Substitutions in a minibinder against a thioredoxin-like protein

Target, a thioredoxin-like fold domain-containing protein from the Terrabacteria group: MSEIIILTQPSCPNCDKLKMFFKFGLKGKYNDIIKEVSKYENEDIFRELINNYEITSTPAIIINDQVLKDTQPSKVKEFIQMWENQ

Starting design, a helical minibinder of 93 residues: NDEEKLFKLLEKDPEFLLKMLDEFYEDFKELLEESDEDDEELRRQFRKFVKARKSFKKYFKNNKLSSFSIKKYVKKLKSFFIFFKKVIKKFLQ

The site on the target is mostly helical. Met20, Phe21, Phe24 and Pro73 offer hydrophobic surface, bordered by Lys17, Lys23, Lys27 and Lys77, with Asp16, Gly25, Gln72 and Ser74 nearby. The binder meets it mainly through its first two helices. All structures and binding changes here come from computation, and none is measured in the lab. Substitutions are always in the binder, and each design is compared with the incumbent, the best so far.

The first design is Leu9Val + Asp13Asn. Leu9, in helix 1, rests against the target's Asp16 and Lys17, and Asp13, in the following loop, forms a salt bridge with that lysine. The pair is predicted to bind far worse. No reliable pose emerges, so the shorter side chain and the lost charge both remain suspects.

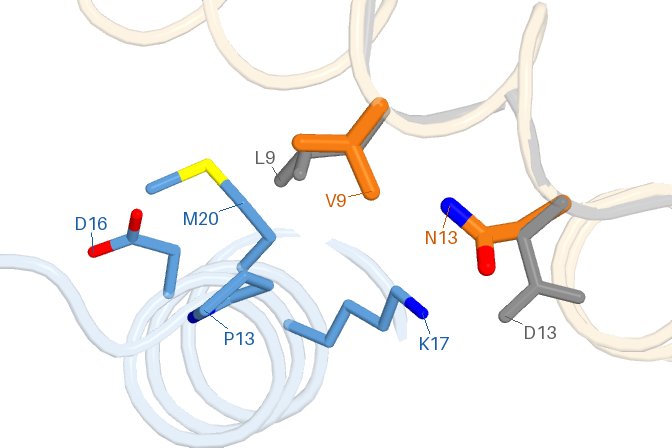
Leu9Val + Asp13Asn laid onto the earlier pose near target Asp16 and Lys17, with old side chains gray, new ones orange and target residues blue. In every panel, a dashed line is a polar contact in that particular model; the discussion ignores those that don't recur across predictions.

Glu23Arg reverses a charge in helix 2, where the glutamate lies against target Phe21 and Gly25 and pairs with Lys77. It is expected to hurt badly, and the complex cannot be modelled with confidence. A long cation probably fits poorly so close to a target lysine.

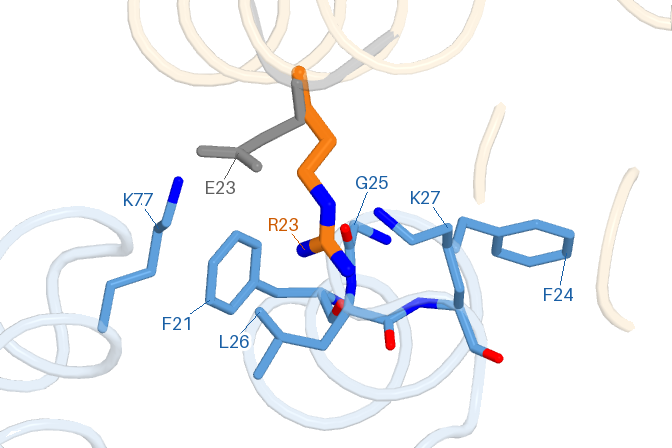
Glu23Arg laid onto the earlier pose, among target Phe21, Gly25, Lys27 and Lys77.

Glu23Gln replaces the same Lys77-paired glutamate with its amide. This design is predicted to bind better and becomes the incumbent. Gln23 keeps the packing on target Phe21 and Gly25 and hydrogen bonds to Lys77. A neutral amide may be easier than a carboxylate to bury beside an aromatic ring, while still giving the lysine a partner.

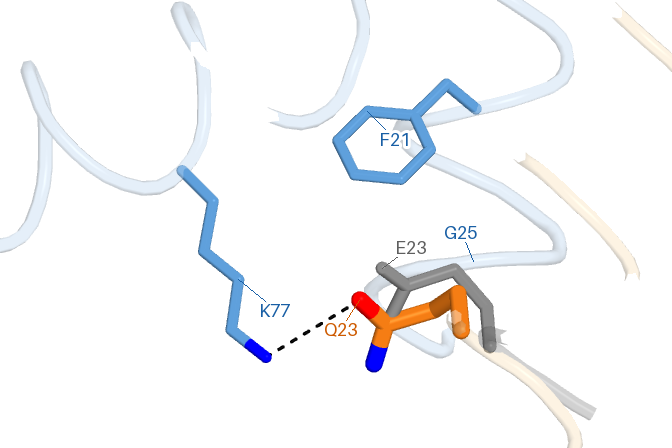
Glu23Gln with target Phe21, Gly25 and Lys77.

Glu3Arg changes a helix 1 residue that leans on the target's Phe24. It underperforms in silico. The arginine only grazes the ring, and its positive charge may also be unwelcome near a lysine-rich surface.

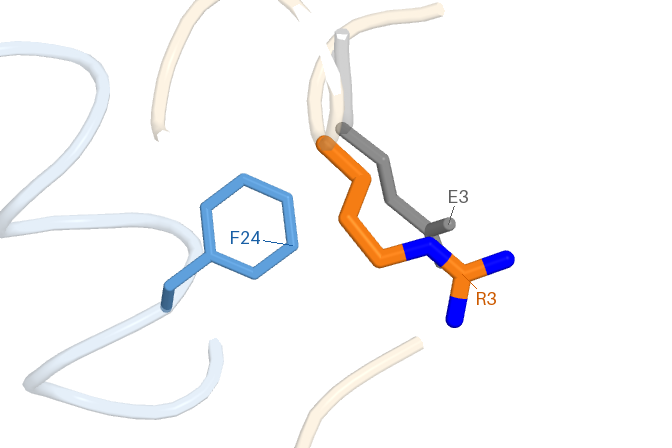
Glu3Arg beside target Phe24.

Phe24Tyr adds a hydroxyl to the binder's own Phe24, in helix 2, which packs against the target's Phe24. The substitution is predicted to be severely damaging. The tyrosine hydrogen bonds to the backbone of target Phe24 and touches Lys27, but the packing between the rings is gone. The new polar contact seems a poor trade for it.

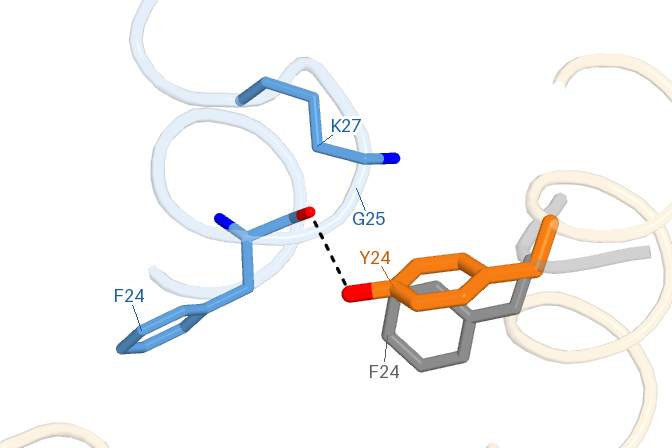
Phe24Tyr with target Phe24, Gly25 and Lys27.

Asp2Asn + Glu3Phe alters two acids near the N-terminus. Asp2 touches target Met20, Lys23 and Phe24, forming a salt bridge with the lysine, while Glu3 touches Phe24. Together they are predicted to weaken binding greatly, leaving no dependable pose. The missing salt bridge or the bulky new ring could be responsible.

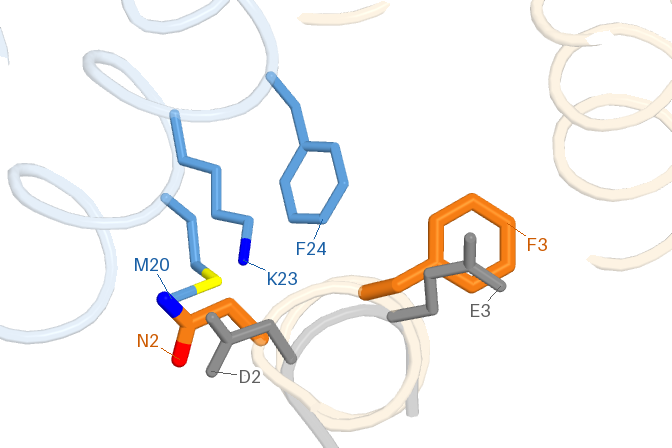
Asp2Asn + Glu3Phe laid onto the earlier pose, by target Met20, Lys23 and Phe24.

Phe16Ile + Asp27Asn changes two places along helix 2. Phe16 spans target Lys17 and Pro73, and Asp27 makes a salt bridge with target Lys27. The design falls far short of the incumbent in silico. With no trustworthy placement on the target, this result alone cannot say which substitution matters.

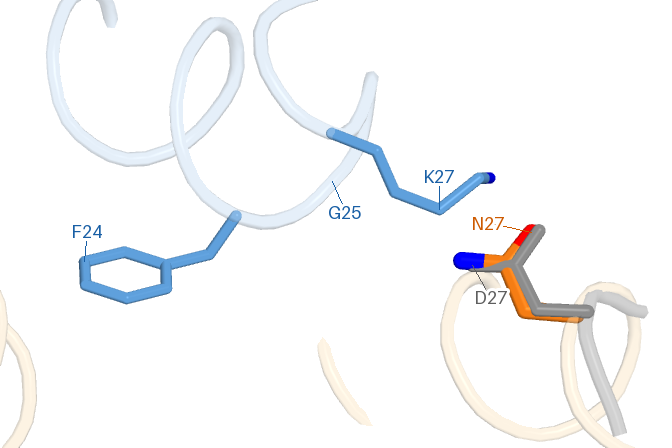
Asp27Asn laid onto the earlier pose, near target Phe24, Gly25 and Lys27.

Glu15Phe + Lys19Glu also lies in helix 2. Glu15 has no steady contact with the target, while Lys19 touches its Pro73 and hydrogen bonds to its Gln72. The combination is predicted to be advantageous, and both substitutions are carried forward. Phe15 now packs on Gln72. Glu19 stays on Pro73 and hydrogen bonds to both the backbone and side chain of Ser74. Either the added packing or the new polar anchor could explain the gain, and they may work together.

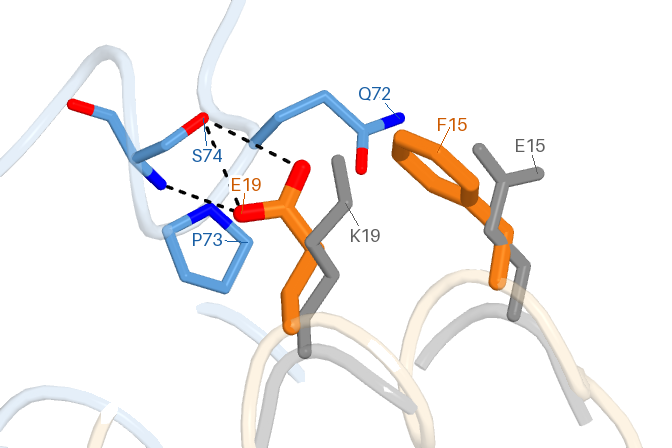
Glu15Phe + Lys19Glu with target Gln72, Pro73 and Ser74.

Asp27Gln puts a longer, neutral side chain in place of the aspartate paired with target Lys27. It is expected to help and joins the incumbent. Gln27 packs on Lys27 and hydrogen bonds to the backbone of target Phe24 and Gly25, while the binder's Gln23 gives up a bond to the Gly25 backbone. Unlike a carboxylate, an amide can donate hydrogen bonds to backbone carbonyls, which may be worth more here than the salt bridge.

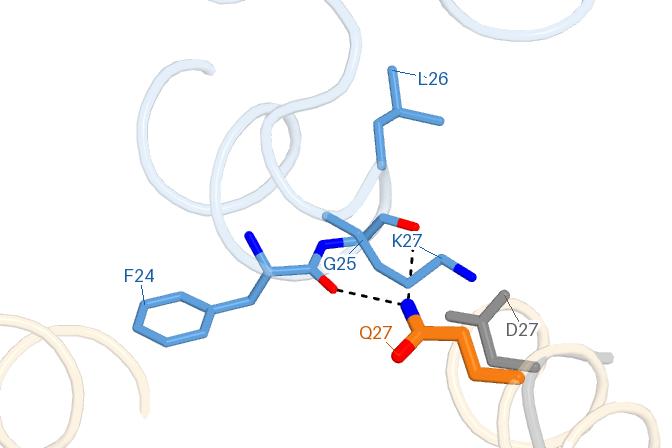
Asp27Gln with target Phe24, Gly25, Leu26 and Lys27.

Glu3Leu + Glu19Asp changes the glutamate on target Phe24 and shortens the one bonded to target Ser74. This design is predicted to bind worse. Leu3 still packs on Phe24. Asp19 touches Pro73 but makes no bonds to Ser74, and the binder's Phe15 leaves Gln72. The visible losses cluster around position 19, though a cost from the leucine cannot be excluded.

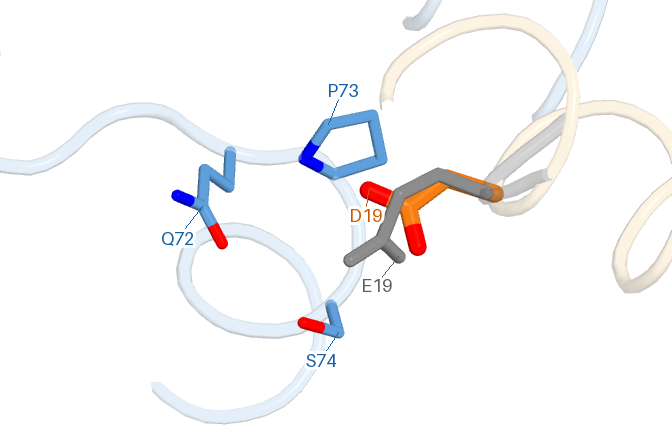
Glu19Asp with target Gln72, Pro73 and Ser74.

Phe24Leu swaps the binder ring that meets target Phe24 for an aliphatic side chain. It is predicted to weaken binding sharply. The leucine scarcely reaches its partner. Taken with the tyrosine result, this suggests that the position needs the size and flat, nonpolar face of phenylalanine.

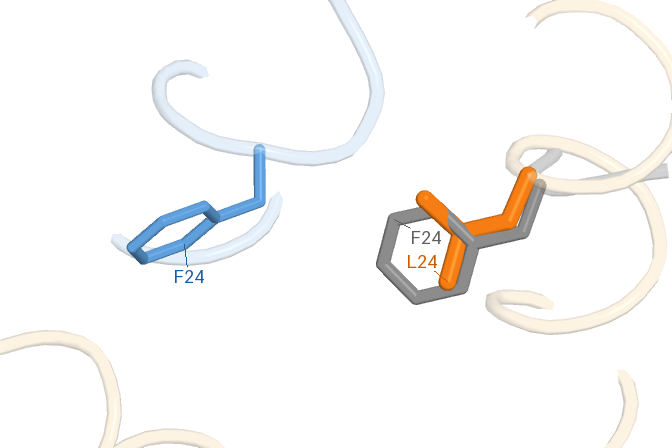
Phe24Leu opposite target Phe24.

Leu6Met changes a helix 1 residue nestled against the target's Met20 and Phe24. It is predicted to be tolerated, with essentially no change, and the incumbent keeps leucine. Methionine makes the same contacts, so a similarly sized hydrophobic side chain appears sufficient.

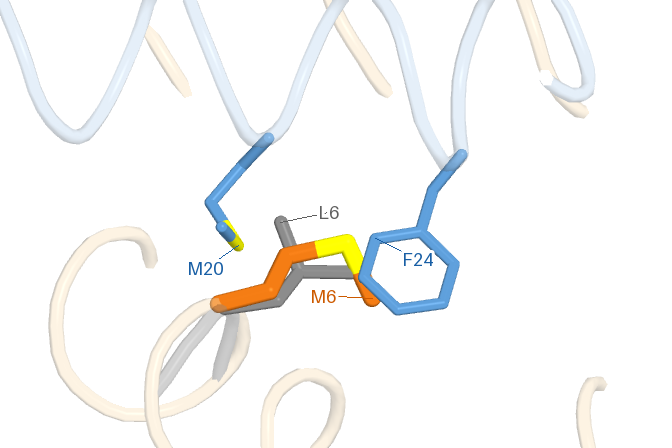
Leu6Met against target Met20 and Phe24.

Glu19Asn puts a shorter amide where the glutamate touches target Pro73 and bonds to Ser74. It is expected to hurt. Asn19 retains only the Pro73 contact, probably because it lacks the reach to engage the serine.

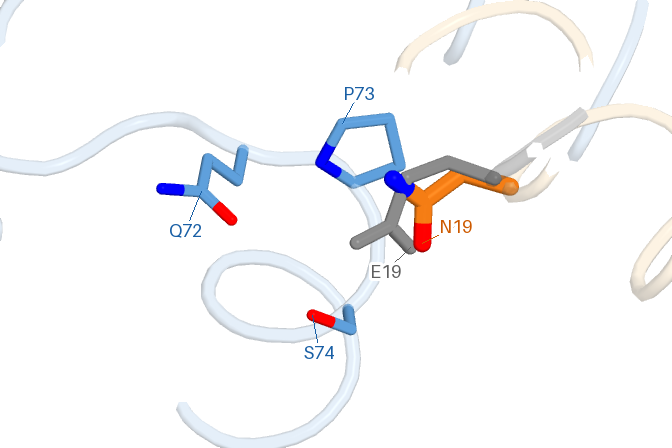
Glu19Asn near target Gln72, Pro73 and Ser74.

Glu19Leu makes that same partner of target Pro73 and Ser74 hydrophobic. The leucine design is predicted to bind much worse. It still packs on the proline but cannot hydrogen bond through its side chain, and may leave the serine's polar groups covered yet unpaired.

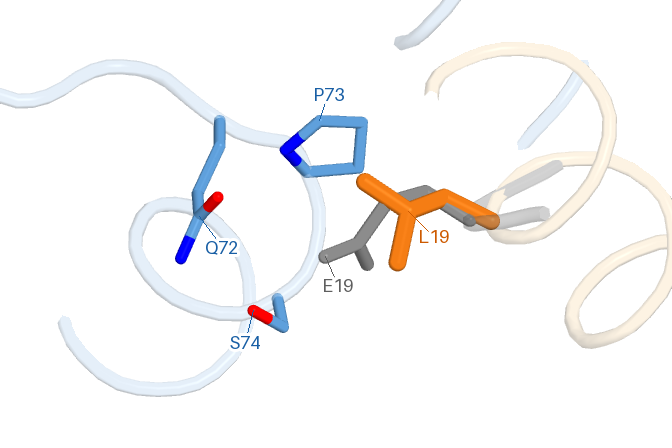
Glu19Leu near target Gln72, Pro73 and Ser74.

Leu9Ala + Phe16Thr shrinks two binder residues that flank target Lys17, with Leu9 also touching Asp16 and Phe16 touching Pro73. The pair underperforms by a wide margin in silico and yields no convincing pose. Loss of hydrophobic bulk around the lysine is a plausible cause, but the share of each substitution is unknown.

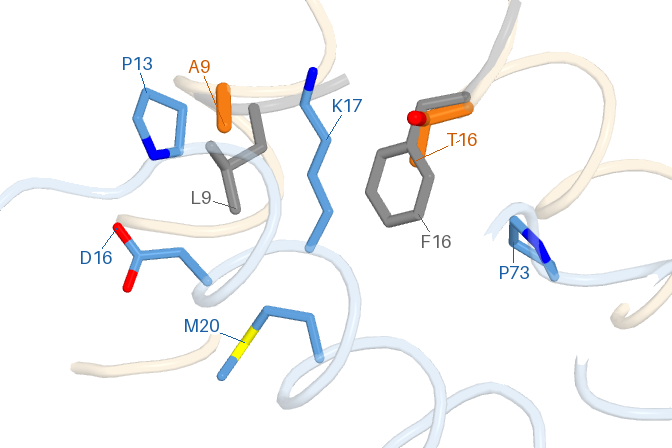
Leu9Ala + Phe16Thr laid onto the earlier pose, around target Asp16, Lys17 and Pro73.

Asp13Pro replaces the loop aspartate that pairs with target Lys17. It is predicted to be highly damaging, and the binder's position becomes uncertain. Proline removes the charge and constrains the backbone, and either could matter. The earlier design containing Asp13Asn also lacked this charge, which is consistent with a role for the salt bridge.

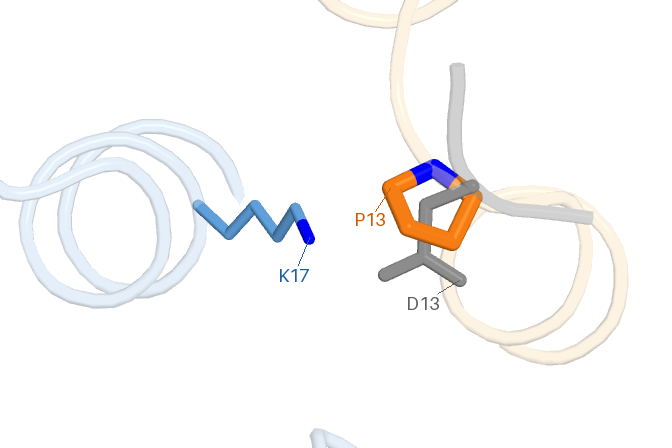
Asp13Pro laid onto the earlier pose, beside target Lys17.

Glu19Asp, now on its own, takes one methylene from the side chain on target Pro73 and Ser74. It is predicted to weaken binding. Again the Ser74 bonds disappear and the binder's Phe15 loses target Gln72. The charge is unchanged, so length seems to be what counts, and this substitution could account for the earlier setback with Glu3Leu.

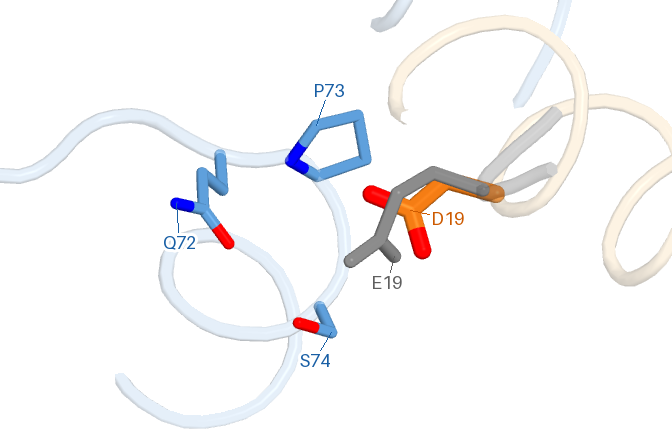
Glu19Asp alone, with target Gln72, Pro73 and Ser74.

Phe16Leu replaces the ring between target Lys17 and Pro73. It is expected to hurt a great deal. Leu16 keeps Lys17 but misses Pro73. Elsewhere, the binder's Glu19 loses its bonds to target Ser74, and the binder's Met20 comes off target Phe21. The ring thus seems to seat this stretch of helix 2, which fits the poor showing of the designs with isoleucine or threonine here.

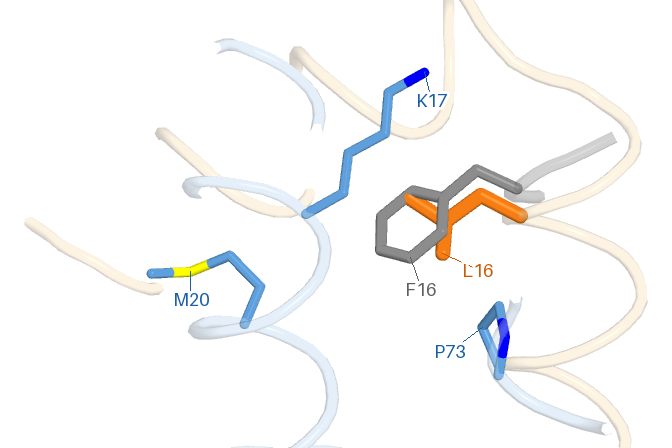
Phe16Leu with target Lys17, Met20 and Pro73.

Gln27Asn shortens the amide that touches target Lys27 and bonds to the backbone of target Phe24 and Gly25. It outperforms the incumbent in silico and is kept. Asn27 retains the Gly25 bond and the Lys27 packing but drops the bond to Phe24. The binder's Gln23 gains packing on target Lys77, while its Met20 loses target Phe24. These exchanges do not clearly explain the gain, though a shorter side chain may cost less to hold still. The result also points to Phe16Ile as the likely liability in Phe16Ile + Asp27Asn, albeit in a different background.

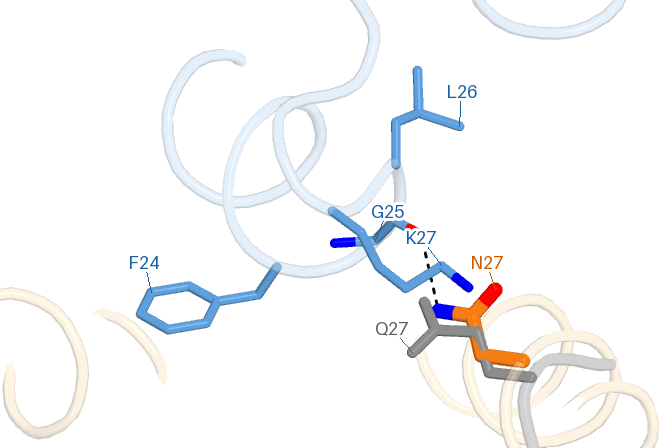
Gln27Asn with target Phe24, Gly25, Leu26 and Lys27.

The best design overall carries Glu15Phe + Lys19Glu + Glu23Gln + Asp27Asn, all in helix 2. It is predicted to bind far better than the start, with a confidently modelled interface in which the binder's Glu30 now forms a salt bridge with target Lys27.

Final sequence: NDEEKLFKLLEKDPFFLLEMLDQFYENFKELLEESDEDDEELRRQFRKFVKARKSFKKYFKNNKLSSFSIKKYVKKLKSFFIFFKKVIKKFLQ

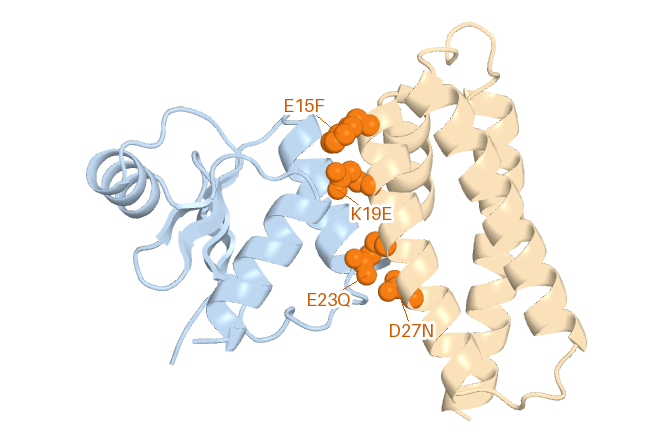
The whole final complex, with the target pale blue, the binder pale orange and side chains that differ from the start as orange spheres.

For this target, the predictions favor phenylalanine at binder position 16, across target Lys17 and Pro73, and at position 24, against target Phe24. Leucine or methionine serves at position 6. Position 19 favors glutamate, long and polar enough to bond to target Ser74, accompanied by Phe15 on target Gln72. Neutral amides are preferred to the original acids at positions 23 and 27, with glutamine facing target Lys77 and asparagine facing the target's Gly25 backbone. Asp13 and Glu3 look worth keeping, as do Asp2 and Leu9, although those two were changed only in pairs. The predictions argue against smaller side chains at 16, leucine or tyrosine at 24, short or nonpolar residues at 19, proline at 13, and arginine at 3 or 23.